# Editing a minibinder against Streptomyces Hcp

The starting design is a 67-residue minibinder against Hcp, the tube protein of a Streptomyces type VI secretion system.

Target: MSIIVWVATGNEEKPPPTKRTATMPARFGEYRLAGKDDESLWTATHGGDNLDPTIETAHATYVHPDGVKSFMITLDLDPIVDDSDPGGNDDVISALLNTPIDSGAVKTYDPGSIGGKLRCVKYAVKNTTSSRCVWGNDVATVTAQPVVTSGTRPTPGQTATEVRSFLAELHIRAVQ

Starting design: MTEEQRKDAEEFVEEEKEKFEKVLEKHGVRISKSFVDYVLLDDIVQFVIRFRDDNGGFISLLFPVRL

The binder's first helix lies against target Asp91, Val92, Ala95 and Leu96, while its third strand runs across target Met72, Thr74 and Asp76. All structures and binding changes here are computed predictions, not measurements.

Each mutant is compared with the baseline, the best design so far. Edited residues are the binder's, and their contact partners are the target's.

## Valine in place of Asp8, proline in place of Ile59, tyrosine in place of Arg66

Asp8 forms a salt bridge with Lys126, Ile59 rests on Ile80, Val81 and Leu96, and Arg66 contacts Asn127 and Thr128 near like-charged Arg153. Predicted affinity is lower. Tyr66 hydrogen-bonds to Arg153, but the salt bridge disappears and Pro59 trades Val81 for Asp76. Proline, lacking a backbone NH, may also disturb the strand.

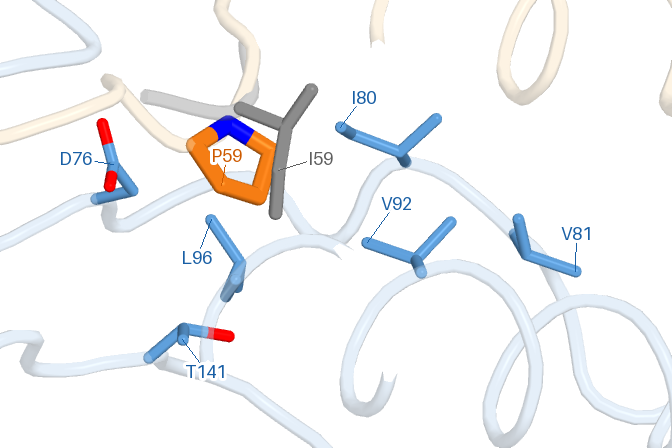
Proline in place of Ile59, with the old side chain gray, the new one orange, and target residues including Ile80, Val81 and Leu96 blue. Dashes in these pictures mark polar contacts in a single prediction; only those that persist from model to model count as bonds in the text.

## Phenylalanine in place of Ile59

Ile59, in the third strand, meets hydrophobic Ile80, Val81 and Leu96. This mutant comes out behind in the prediction. Phe59 leaves that patch and only grazes Asp76 and Asp78, suggesting that the site needs the right shape as well as hydrophobicity.

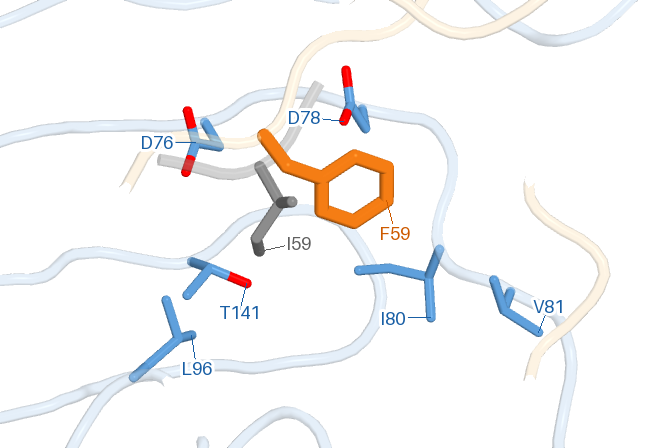
Phenylalanine in place of Ile59, with target Asp76, Asp78, Ile80 and Leu96.

## Lysine in place of Leu41

The binder's Leu41, in the first strand, touches the target's own Leu41. The edit is predicted to be advantageous and enters the baseline. Lys41 merely brushes Glu39 and Gly67, which hardly explains the gain, though binder Arg50 now hydrogen-bonds to His59.

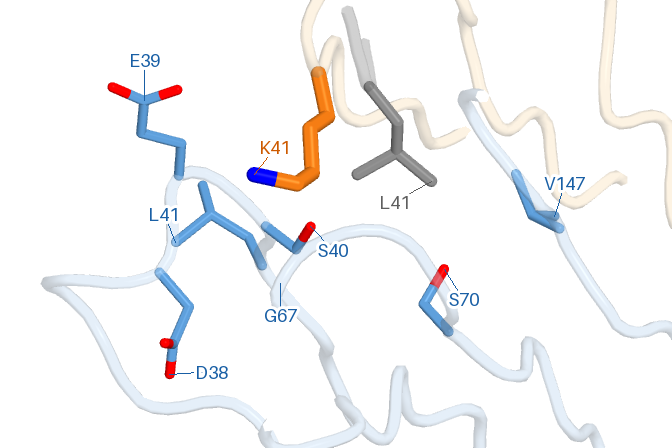
Lysine in place of Leu41, with target Glu39, Leu41 and Gly67.

## Tyrosine in place of Phe20, valine in place of Arg52, leucine in place of Phe58

Phe20 sits on Val92, Ala95 and Leu96, and Arg52 skims Ile80. Phe58 covers Glu56, Thr57 and Asp76 and shares a backbone hydrogen bond with Ile80. The mutant is a far poorer predicted binder. Tyr20 bonds to Ala95's backbone but loses Val92, Val52 has no lasting partner, and Leu58 holds only a backbone bond to Thr57. Losing the broad ring at 58 plausibly contributes.

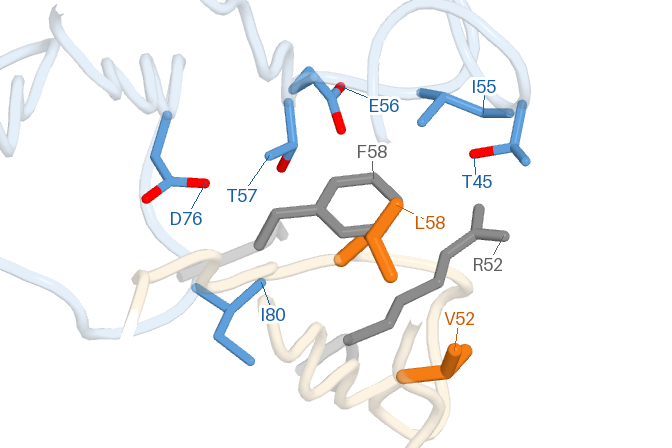
Leucine in place of Phe58 and valine in place of Arg52, with target Glu56, Thr57, Asp76 and Ile80.

## Isoleucine in place of Lys41, histidine in place of Leu61

Lys41 scarcely reaches Glu39 and Gly67, while third-strand Leu61 leans on Leu96. Predicted affinity is higher, and both edits carry forward. Ile41 finds hydrophobic Val147. His61 keeps Leu96 and hydrogen-bonds to Arg132 and Ala95's backbone, so its polar ring may suit this mixed surface. Either edit could be responsible.

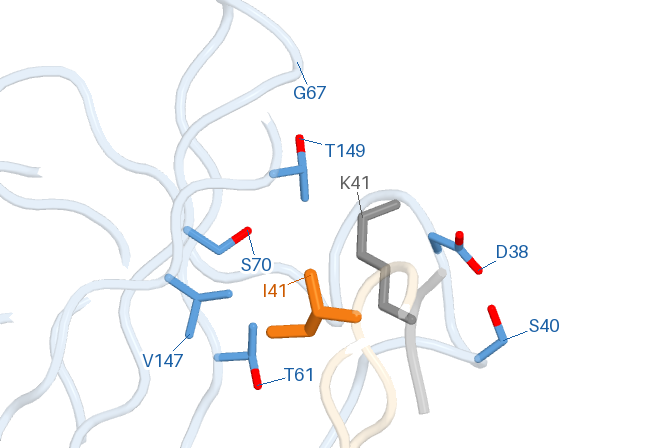
Isoleucine in place of Lys41, with target Ser70, Val147 and Thr149.

## Serine in place of Leu62

Leu62 lies across Met72, Thr74 and Thr143, its backbone bonded to Arg132. The edit is predicted to be damaging. Ser62 adds a hydrogen bond to Arg132 but gives up the packing, apparently a poor exchange.

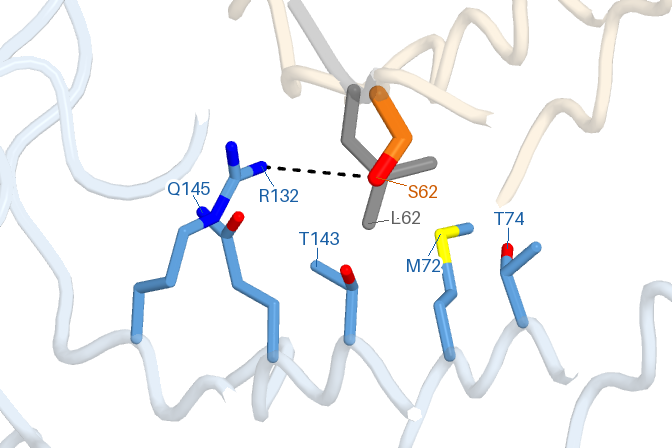
Serine in place of Leu62, with target Met72, Thr74, Arg132 and Thr143.

## Isoleucine in place of Val48, threonine in place of Arg50, isoleucine in place of Leu62

In the second strand, Val48 touches His59 and Arg50 touches Thr57; Leu62 covers Met72, Thr74 and Thr143. This mutant comes out ahead in the prediction and becomes the baseline. Ile48 additionally reaches Met72, Thr50 just grazes Thr57, and Ile62 preserves leucine's contacts. Fuller burial of Met72 may help, as may the preference of β-branched residues for strands.

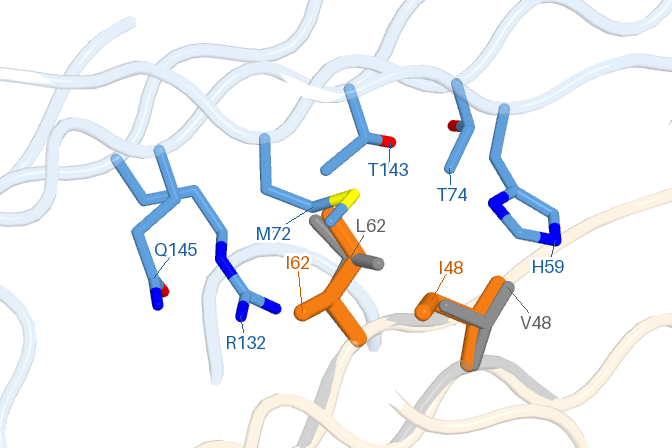
Isoleucine in place of both Leu62 and Val48, with target His59, Met72, Thr74 and Thr143.

## Methionine in place of Phe35, lysine in place of Leu40

These first-strand residues only brush Gly48 and Ser40, respectively. The result is a poorer predicted binder. Met35 gains Leu51 and Lys40 makes a backbone bond with Ser40, but binder Ile41 leaves Val147 and Lys26 loses its salt bridge to Asp91. The cost may be indirect.

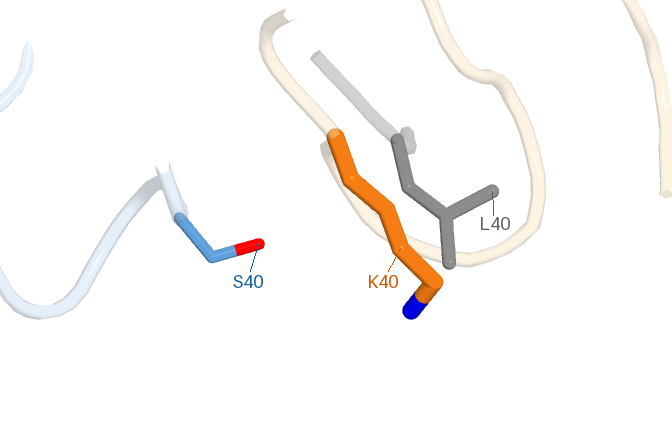
Lysine in place of Leu40, with target Ser40.

## Asparagine in place of His27, tyrosine in place of Phe58

His27, on the helix, hydrogen-bonds to Asp91. Phe58 lies on Thr57 and Asp76, with backbone bonds to Asp78 and Ile80. The pair is predicted to be tolerated, with no clear change, and the baseline stays. Asn27 shifts to Val92, while Tyr58 retains all but the Asp78 bond, suggesting that either ring can serve.

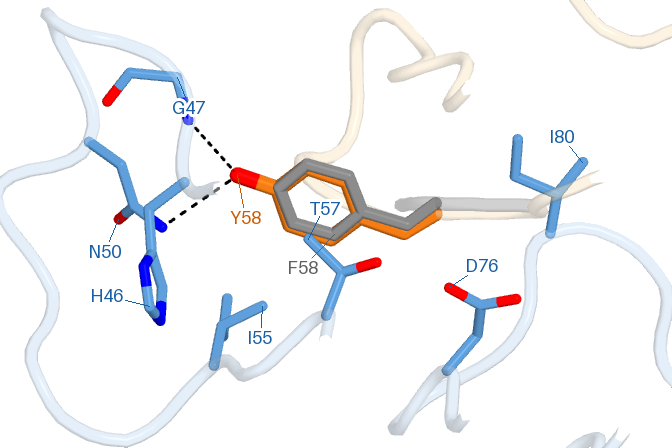
Tyrosine in place of Phe58, with target Thr57, Asp76 and Ile80.

## Isoleucine in place of Val36, serine in place of Tyr38, serine in place of Ile62

Val36 has no stable partner, Tyr38 skims target Leu41, and Ile62 covers Met72, Thr74 and Thr143. Predicted affinity is lower. Ile36 remains unengaged, Ser38 brushes Thr45 and His46, and Ser62 again swaps packing for a bond to Arg132. That swap is the likeliest cause, given serine's earlier result alone.

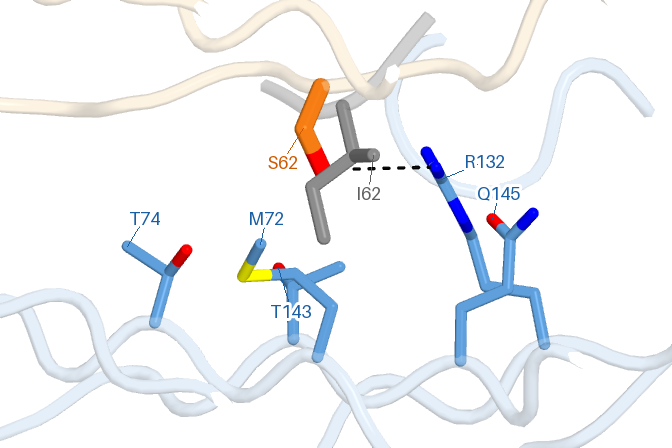
Serine in place of Ile62, with target Met72, Thr74, Arg132 and Thr143.

## Tyrosine in place of Leu24, methionine in place of Leu40, valine in place of Ile59

Leu24 lightly touches Ile80 and Val92, Leu40 grazes Ser40, and Ile59 nestles among Ile80, Leu96 and Thr141. The mutant falls far behind in the prediction. Tyr24 packs against Ile80, Val81 and Val92, and Met40 makes a backbone bond with Trp42, but Val59 keeps only Ile80. Valine may be too short, though its effect is not isolated.

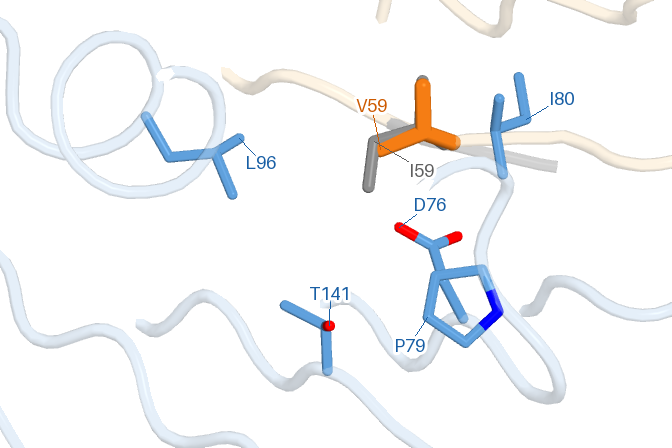
Valine in place of Ile59, with target Ile80, Leu96 and Thr141.

## Aspartate in place of Ser60

Ser60, in the third strand, touches Thr74 and hydrogen-bonds to Asp76 through both side chain and backbone. This edit is predicted to be severely damaging. Asp60 bonds to Thr57 but loses the side-chain bond to Asp76 and puts a negative charge beside it, so repulsion is the probable reason.

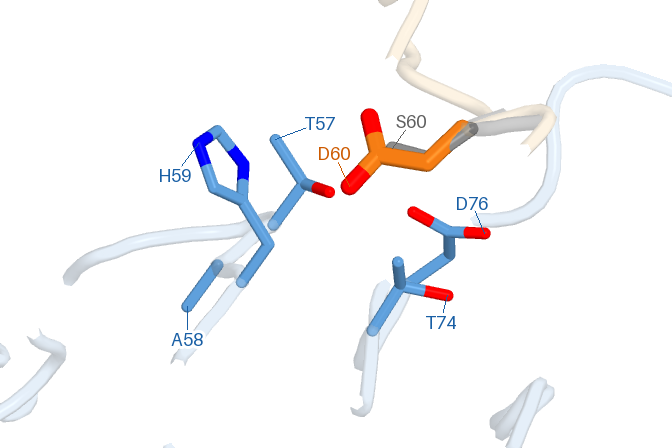
Aspartate in place of Ser60, with target Thr57, Thr74 and Asp76.

## Aspartate in place of Tyr38, tyrosine in place of Pro64

Tyr38 skims target Leu41, and Pro64, late in the third strand, rests on Tyr123. Predicted affinity is much lower. Asp38 has no steady partner, while Tyr64 reaches Thr128, Ser130, Gln145 and Val147. Binder Asp37 and Val39 lose His59 and Met72, so the new contacts may come at the price of displacing the first strand.

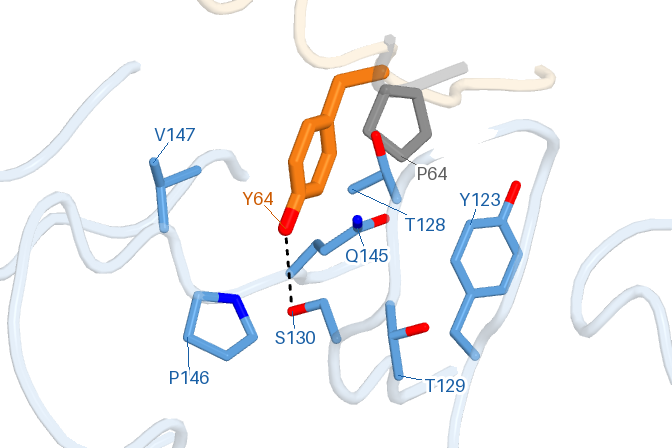
Tyrosine in place of Pro64, with target Tyr123, Thr128, Ser130 and Val147.

## Valine in place of Phe12, asparagine in place of His27, isoleucine in place of Val36

On the helix, Phe12 touches Val125 and Lys126, and His27 bonds to Asp91; Val36 has no stable partner. This is a better predicted binder, and all three edits join the baseline. Val12 keeps Lys126, binder Phe63 takes over Val125, Asn27 fits against Gly88, Asp91 and Val92, and Ile36 stays unengaged. Smaller side chains may seat the helix better, but no single edit can take the credit.

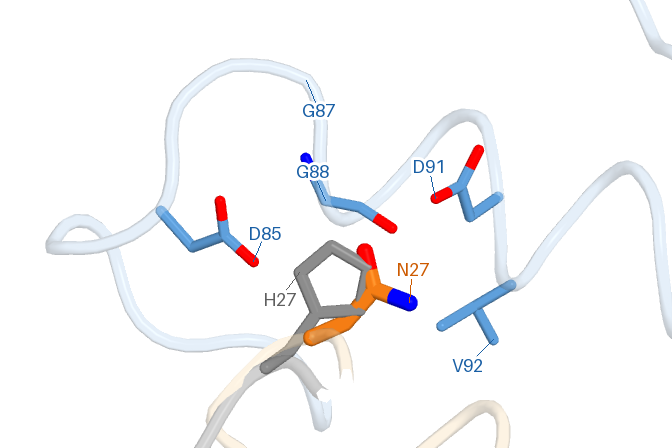
Asparagine in place of His27, with target Gly88, Asp91 and Val92.

## Alanine in place of Lys19, tyrosine in place of Phe20, valine in place of Arg66

Lys19 brushes Asn98, Phe20 sits on Ala95 and Leu96, and Arg66 grazes Asn127 and Thr128. The combination is predicted to be highly damaging. Ala19 has no lasting contact, Tyr20 keeps the same partners, and Val66 meets Thr128. These small shifts do not explain the drop, although both mutants with Tyr20 fare badly.

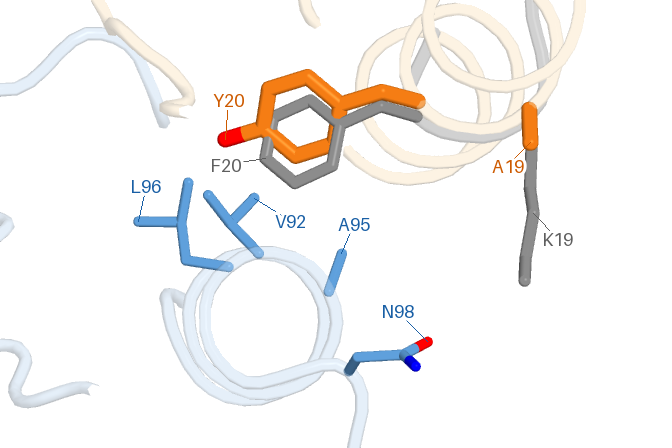
Tyrosine in place of Phe20 and alanine in place of Lys19, with target Ala95, Leu96 and Asn98.

## The final design

The best design overall is the last baseline, carrying Val12, Asn27, Ile36, Ile41, Ile48, Thr50, His61 and Ile62. Its predicted affinity is far higher than the starting design's, and its interface is confidently modelled.

Final design: MTEEQRKDAEEVVEEEKEKFEKVLEKNGVRISKSFIDYVLIDDIVQFIITFRDDNGGFISHIFPVRL

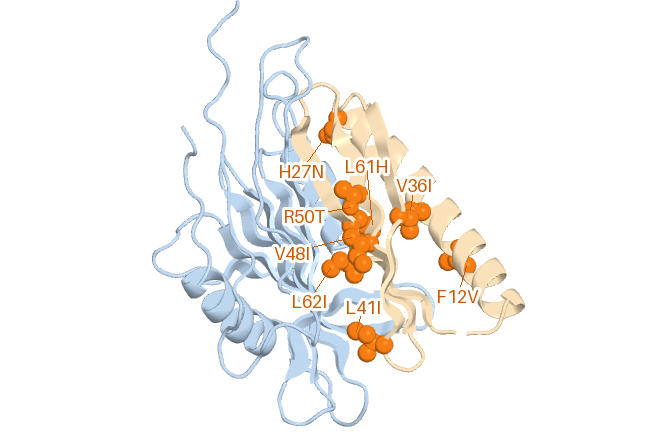
The final complex, with the target pale blue, the binder pale orange, and side chains that differ from the start as orange spheres.

## What this target wants

The predictions favor an interface carried by the binder's third strand. Single edits support isoleucine at 59 against target Ile80 and Leu96, a small neutral hydrogen-bonding residue at 60 beside target Asp76, and a branched hydrophobic residue at 62 over target Met72, Thr74 and Thr143.

More tentatively, combined edits favor an aromatic ring at binder position 58, histidine at 61 near target Arg132, and isoleucines at 41 and 48 around target Met72. On the binder's helix, they favor Phe20 against target Ala95 and Leu96, with compact residues at 12 and 27.

The predictions argue against a negative charge at 60, serine at 62 and reshaping 59, and less firmly against tyrosine at 20 or 64. An added hydrogen bond does not reliably repay lost packing.